# Designing a nanobody against a RelE/ParE family toxin

The target was a RelE/ParE family toxin from a type II toxin-antitoxin system. The site spanned its N-terminus, strand residues and neighboring helices. Every structure and binding outcome here came from prediction, with nothing measured experimentally.

Target sequence: MNQITFTRRALRDIKKLSLESQHRTELTIDALFDDVRAGDSLHGKWEGYWKLRAGDYRIIYLIKDESHVEIQYVRHRRKAYQRR

Starting nanobody: QVQLVESGGGLVQPGGSLRLSCAASRSIDEISQVGWYRQAPGKERESVASHLALGFTKYADSVKGRFTISRDNAKNTVYLQMNSLKPEDTAVYYCTTFDSSTSSNSWGQGTQVTVSS

Co-folded model of the target and the binder:
């Protein structure tokens, strides 16, 4: 079972969501316990980043090693890539 | 860096129960993940239970339904309740945390659990 960790930004982002969206995020992140590559890899200027889709939100993560992922931030789909 | 001290291990008969404790040297409110790993002699360390900062829990299939991870933030302590213990649960059990403020893992020294008749 893989390690799933959060940046401080990711924790703040998730805590701002409704309880329903937090629950959806939990269900979506659960796949990473079994597969660090459960999401979609990103390309171009986001090369090396990965994403999962949780309703209108995107969960952006990095693969730290074969058994560890780190959730970088969670943003609305329209804003998820603006800070890069 | 948080320091972790495990306790509550020991010798128990098959079918018995133990409760492991992991005392943290500082508040665990900002710790993004706490977990328990175990290592049996000659085997690699494996994840047993995980408790994410947001309340999410995950268990290895081999312990699902028998083990329960919990955290008590007021006491800065993480627990592993182990029921219906089997000989194959014999291992050194380690508490671990990931502190998102320091982006670092901390590990305890481990506590021995032996399940034998």
């Amino acid at each position: 079972m893989n390690q799933i960790t959060f940046t401080r930004r990711a924790l703040r982002d998730i805590k701002k969501l409704s309880l329903e969206s937090q629950h959806r995020t939990e269900l979506t992140i659960d796949a990473l316990f079994d597969d660090v590559r459960a999401g979609d890899s990103l390309h171009g200027k986001w090369e090396g980043y990965w994403k999962l889709r949780a309703g209108d939100y995107r969960i952006i993560y990095l693969i730290k090693d074969e058994s560890h992922v780190e959730i970088q931030y969670v943003r609305h789909r329209r804003k998820a890539y603006q800070r890069r | 860096q948080v320091q972790l001290v495990e306790s509550g291990g020991g010798l128990v008969q098959p079918g018995g129960s133990l409760r492991l404790s992991c005392a943290a040297s500082r508040s665990i409110d900002e710790i993004s993940q706490v977990g328990w790993y175990r290592q049996a002699p000659g085997k690699e360390r494996e994840s047993v239970a995980s408790h994410l900062a947001l309340g999410f829990t995950k268990y290895a299939d081999s312990v699902k339904g028998r083990f329960t991870i919990s955290r008590d933030n007021a006491k800065n302590t993480v627990y592993l309740q182990m029921n219906s213990l089997k000989p194959e649960d014999t291992a050194v059990y380690y508490c671990t945390t990931f502190d998102s403020s320091t982006s670092s893992n901390s590990w305890g020294q481990g506590t021995q659990v032996t399940v034998s008749s």

Numbering runs sequentially along each chain rather than following an antibody scheme. Initially, the binder's CDR2 residues L52, L54 and F56 lay against target F6, I14, K15, E26 and F33, while its K58 paired with target D30. Binder Q33, F98 and N105 met the target strand at Q3, I4 and T5.

Each trial made substitutions in the working design, the best binder so far, and was compared with it.

## Trial 1: K58R and Y59N

Predicted binding was essentially unchanged by K58R and Y59N in CDR2, and neither was kept. Arginine preserved the salt bridge to target D30 and added one to D34, while binder position 59 still only grazed target M1. Extra polar contacts did not guarantee an advantage.

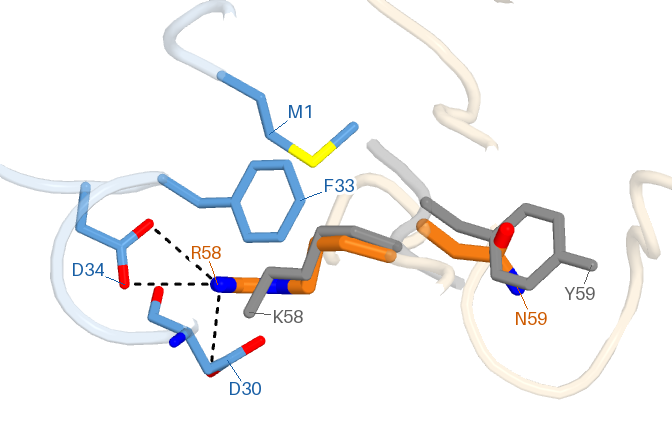
K58R and Y59N near target M1, D30, F33 and D34, with old side chains gray, new ones orange and target residues blue. Here and below, any dashes link polar atoms that lie close in one sampled model; only those that persist from model to model count as bonds in the text.

## Trial 2: E30Y and S100Y

E30Y in CDR1 with S100Y in CDR3 was expected to hurt greatly. Binder E30 had lacked steady contacts, and S100 had only brushed target F6, T7, R8 and L11. The variant could not be placed reliably, perhaps because the bulky rings lacked room.

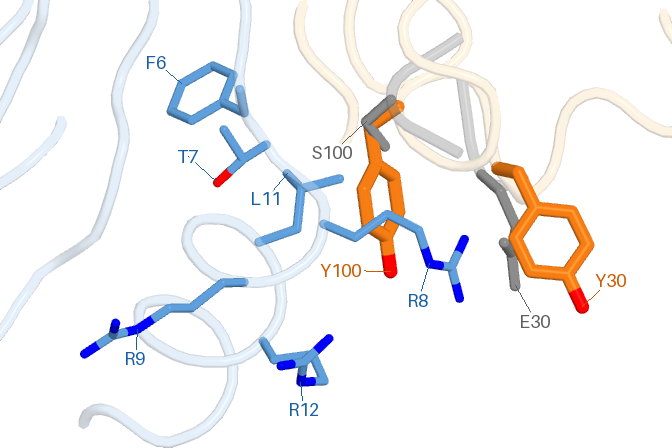
S100Y and E30Y laid onto the earlier pose, near target F6, T7, R8 and L11.

## Trial 3: F98Y and S101D

The CDR3 substitutions F98Y and S101D left predicted binding about level. Tyrosine kept the contact with target T5, reached H68 and hydrogen-bonded to E70. Binder D101 and D29 both formed salt bridges with target R8. The cost of shedding water may have offset these gains, and the starting design stayed.

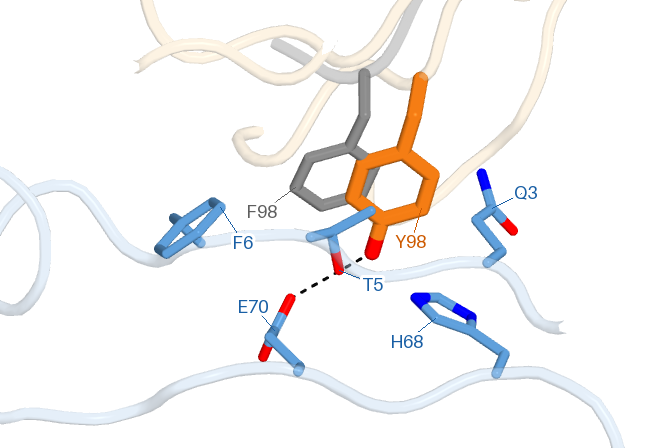
F98Y beside target Q3, T5, H68 and E70.

## Trial 4: L52E and Y59R

With L52E and Y59R in CDR2, predicted binding was sharply reduced. Leucine had rested against target F6 and F33, whereas Y59 had hardly reached M1. No dependable pose emerged. A carboxylate between aromatic rings was the likelier problem, since burying an unpaired charge is costly.

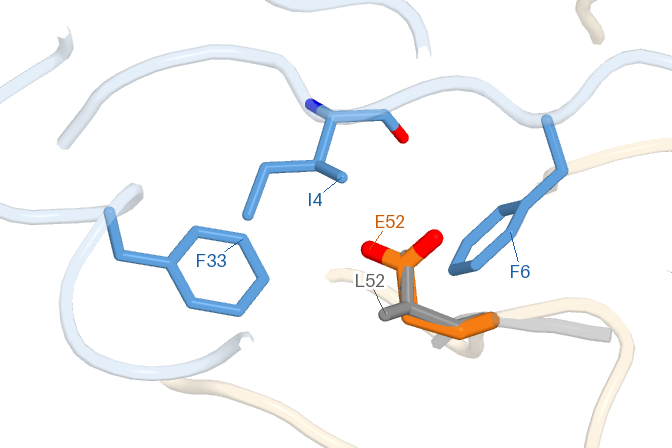
L52E beside target I4, F6 and F33.

## Trial 5: I31V and D99N

I31V in CDR1 with D99N in CDR3 was computed to be favorable, and this became the working design. Valine met target L11, where isoleucine had made no steady contact; position 99 had no lasting partner before or after. Binder A53 gained target F6 and the T57 backbone hydrogen-bonded to target E26, although N105 lost its bond to target Q3. The smaller valine may have seated better, but neither substitution was tested alone.

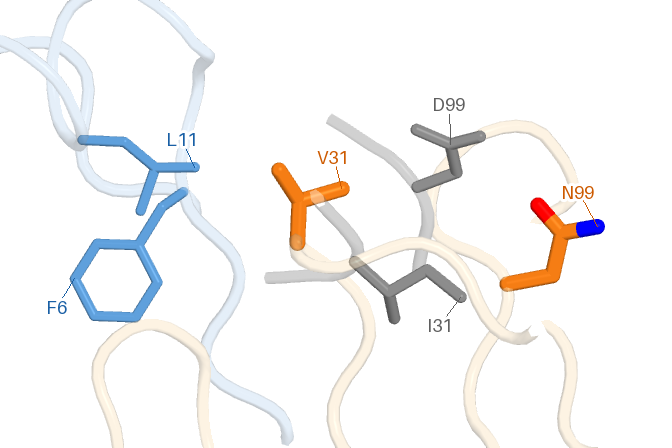
I31V and D99N, with target F6 and L11.

## Trial 6: V31I and T57Y

Predicted binding was greatly reduced by V31I in CDR1 and T57Y in CDR2. The restored isoleucine lost target L11, and tyrosine merely skimmed E26, without the backbone hydrogen bond. Binder A53 also left target F6, though N105 regained Q3. The preceding trial's new contacts were undone, and either substitution could have been responsible.

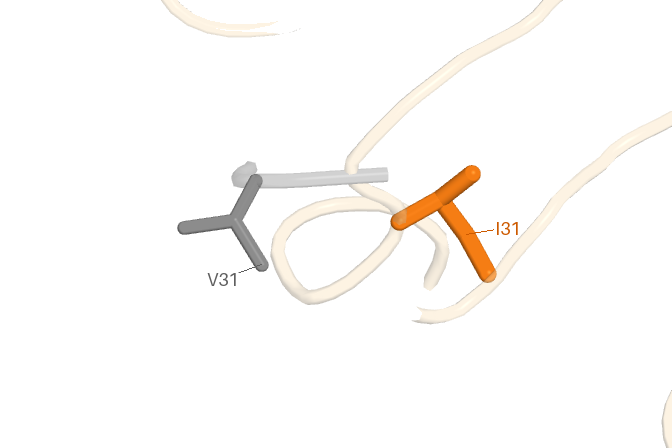
V31I with the old binder laid onto the new pose, and no target residue close enough to draw.

## Trial 7: S50W and F98D

S50W in CDR2 and F98D in CDR3 were computed to be highly unfavorable, leaving the pose uncertain. Serine had touched target F33, and phenylalanine had covered Q3, T5 and H68. Tryptophan may have crowded the first spot, while aspartate offered the second little nonpolar surface.

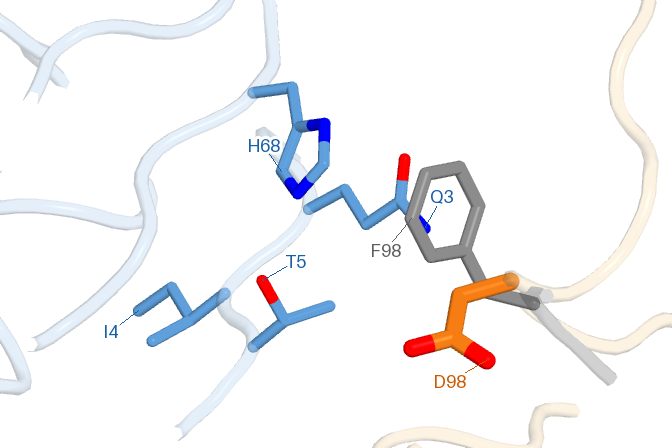
F98D beside target Q3, I4, T5 and H68.

## Trial 8: S50G and L52Y

The CDR2 pair S50G and L52Y was expected to hurt badly. Glycine gave up serine's contact with target F33. Leucine had spanned target I4, F6 and F33, but tyrosine retained only F33, suggesting that a flat ring fitted this hydrophobic patch poorly.

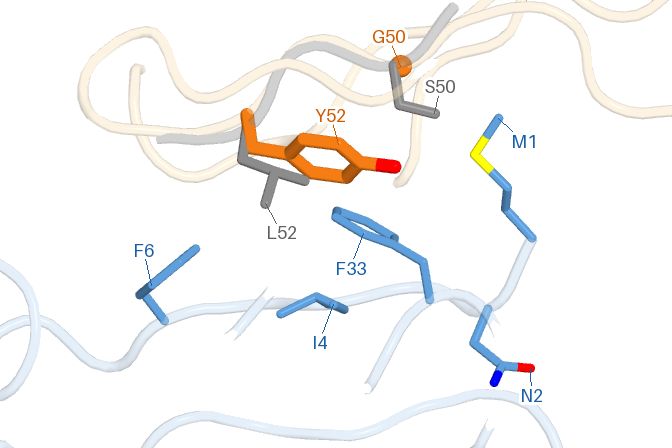
L52Y and S50G near target I4, F6 and F33.

## Trial 9: L52W and L54V

Predicted binding fell steeply with L52W and L54V in CDR2, and no trustworthy pose remained. The leucines had filled neighboring patches, target I4, F6 and F33 for L52, and L11, I14 and K15 for L54. Both replacements were hydrophobic, so shape probably mattered: tryptophan was bulkier and valine shorter.

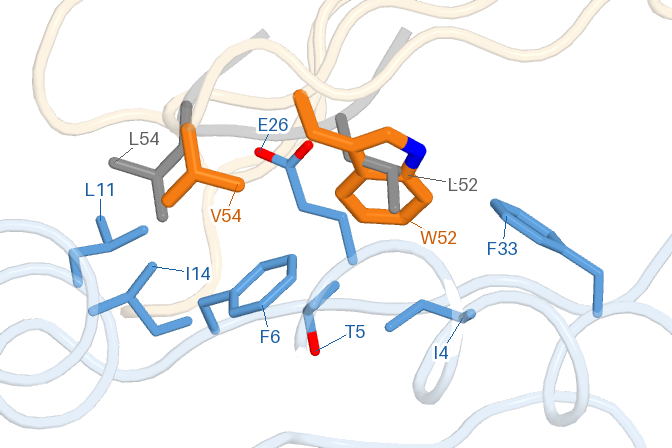
L52W and L54V near target I4, F6, L11, I14 and F33.

## Trial 10: L54P and S100T

L54P in CDR2 with S100T in CDR3 was computed to be strongly unfavorable. Proline retained target I14 and K15 but lost L11, and threonine traded serine's contact with T5 for a faint one with F6. The binder shifted, losing packing against target M1, Q3 and I4. Proline's constrained backbone may have reshaped the loop.

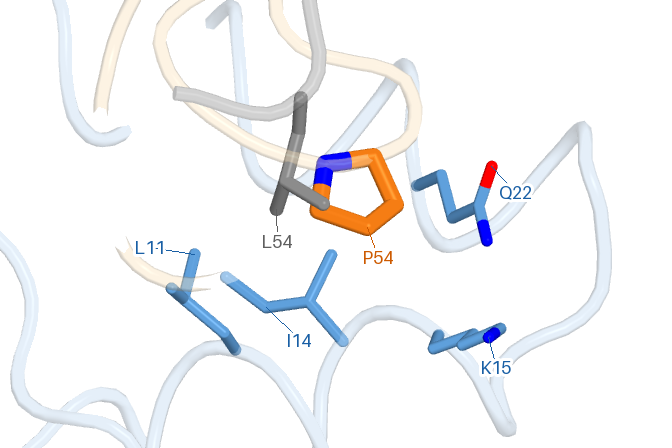
L54P beside target L11, I14, K15 and Q22.

## Trial 11: F56L and S103D

For F56L in CDR2 and S103D in CDR3, predicted binding was much reduced and the placement unreliable. Phenylalanine had spread across target F6, T25, E26 and I29, a surface leucine might not cover. Serine had sat at the edge of target D65 and H68, where aspartate risked repulsion from D65.

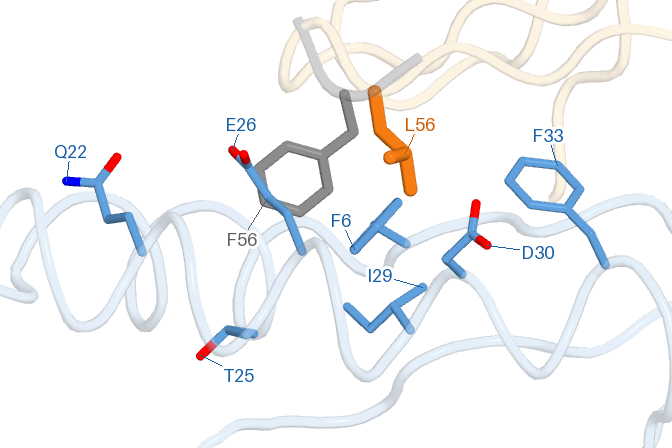
F56L near target F6, T25, E26 and I29.

## Trial 12: A53S and L54N

A53S and L54N in CDR2 were expected to hurt severely. Serine weakened alanine's contact with target F6. Asparagine touched F6 but abandoned L11, I14 and K15. As with valine and proline, the result suggested that leucine's nonpolar reach suited this helix.

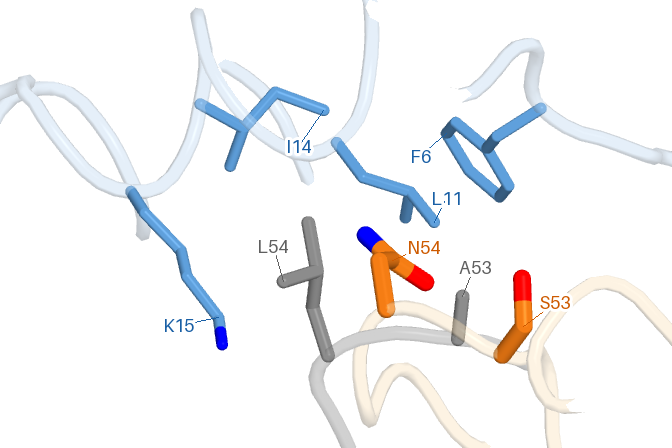
L54N and A53S near target F6, L11, I14 and K15.

## Trial 13: V31I and F56M

Combining V31I in CDR1 with F56M in CDR2 was computed to be very unfavorable. Isoleucine this time touched target R8 and L11, but methionine kept only E26 from phenylalanine's broad footprint. Binder T57 lost its hydrogen bond to target E26, and K58 its packing against target D30. Losing the ring was a plausible cause, although V31I may have contributed.

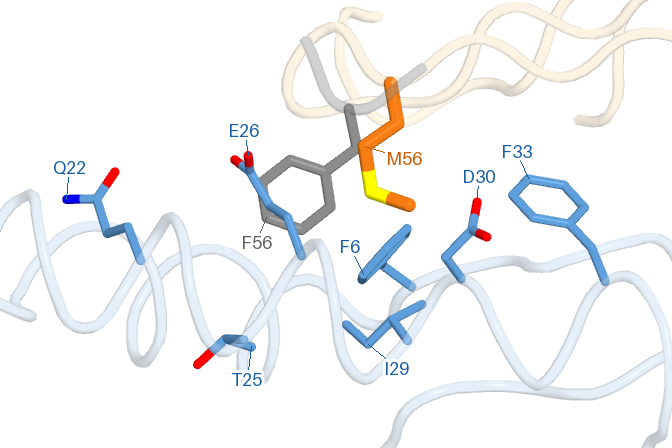
F56M near target F6, T25, E26 and I29.

## Trial 14: L52I and F98L

Predicted binding was improved by L52I in CDR2 and F98L in CDR3, and both entered the working design. Isoleucine kept target I4, F6 and F33, while leucine kept Q3, T5 and H68. Binder V31 now nestled against target F6 and formed a backbone-to-backbone hydrogen bond with it, though T57 lost its bond to target E26. The reshaped side chains may have let CDR1 settle against the strand.

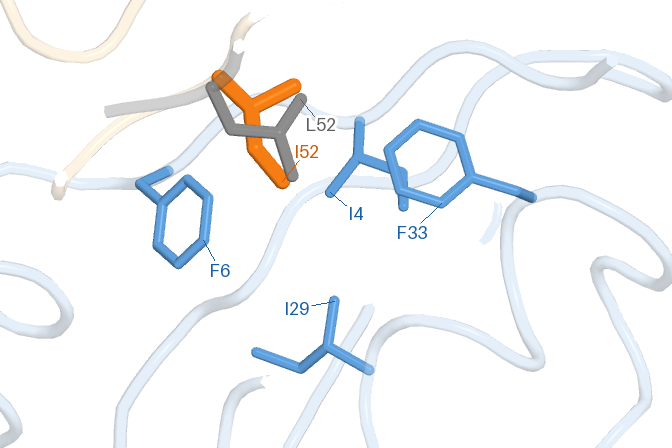
L52I beside target I4, F6, I29 and F33.

## Trial 15: L98Y and N105Q

The CDR3 substitutions L98Y and N105Q were expected to hurt heavily. Tyrosine again hydrogen-bonded to target E70 but left Q3, while glutamine preserved asparagine's bond to Q3. Binder S100 gained a bond to the target F6 backbone, yet V31 lost both its packing and its backbone bond there. Tyrosine had seemed tolerable in trial 3, so its effect may have depended on the surrounding residues.

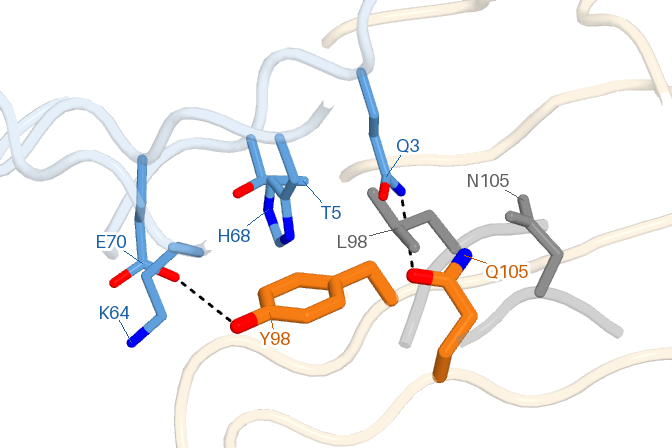
L98Y and N105Q near target Q3, T5, H68 and E70.

## Trial 16: E30V and S103A

Predicted binding was reduced by E30V in CDR1 and S103A in CDR3. Binder E30 had by now come to lie against target L11 and form a salt bridge with K15; valine only grazed R8 and L11. Alanine lacked the hydroxyl for serine's hydrogen bond to target H68. Either lost polar contact could explain the decline.

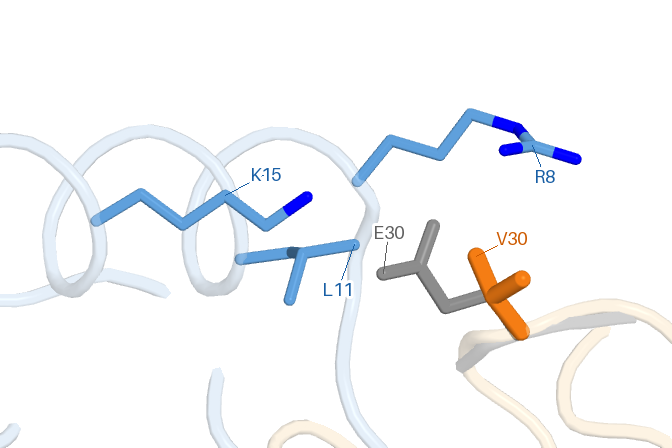
E30V beside target R8, L11 and K15.

## Trial 17: L98S and S103Q

L98S and S103Q in CDR3 were computed to be deeply unfavorable. Serine replaced leucine's packing across target Q3, T5 and H68 with a hydrogen bond to Q3. Glutamine lost the H68 bond and scarcely reached K64. A new bond from binder S100 to target E70 apparently could not compensate.

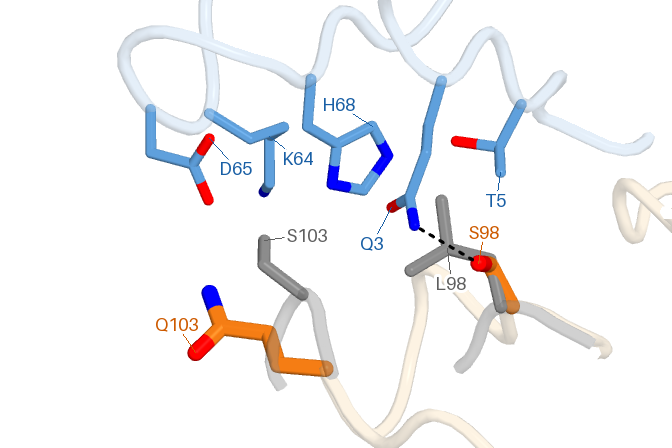
L98S and S103Q near target Q3, T5, K64 and H68.

## The final design

The best design came from trial 14 and carried I31V, L52I, F98L and D99N. Its predicted binding was greatly improved over the start, with moderate confidence in the modelled interface.

Final nanobody: QVQLVESGGGLVQPGGSLRLSCAASRSIDEVSQVGWYRQAPGKERESVASHIALGFTKYADSVKGRFTISRDNAKNTVYLQMNSLKPEDTAVYYCTTLNSSTSSNSWGQGTQVTVSS

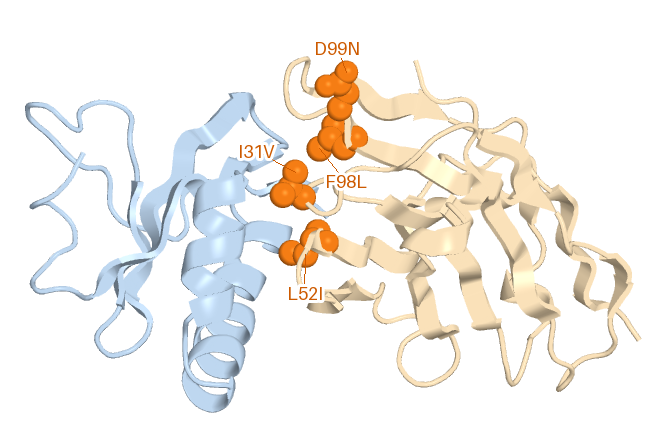
The final complex, with the target pale blue, the binder pale orange and side chains differing from the start as orange spheres.

## What this target wants from a binder

The predictions favored a closely fitted hydrophobic center in CDR2: isoleucine or leucine at binder position 52 against target I4, F6 and F33, leucine at 54 against L11, I14 and K15, and phenylalanine at 56 across F6 and E26. Along the strand, they favored valine at binder position 31, backbone-bonded to target F6, and leucine at 98 over Q3, T5 and H68.

Around this center, the preferred model paired binder D29 with target R8, binder E30 with target K15, and binder K58 with target D30 and D34. Binder Q33, S103 and N105 hydrogen-bonded to the target's I4 backbone, H68 and Q3, respectively.

Because substitutions came in pairs, individual preferences remained inferences. Still, the predictions argued against charge or large rings at binder position 52, shorter or polar residues at 54, losing the ring at 56, small polar residues at 98, and trading fitted packing for extra hydrogen bonds.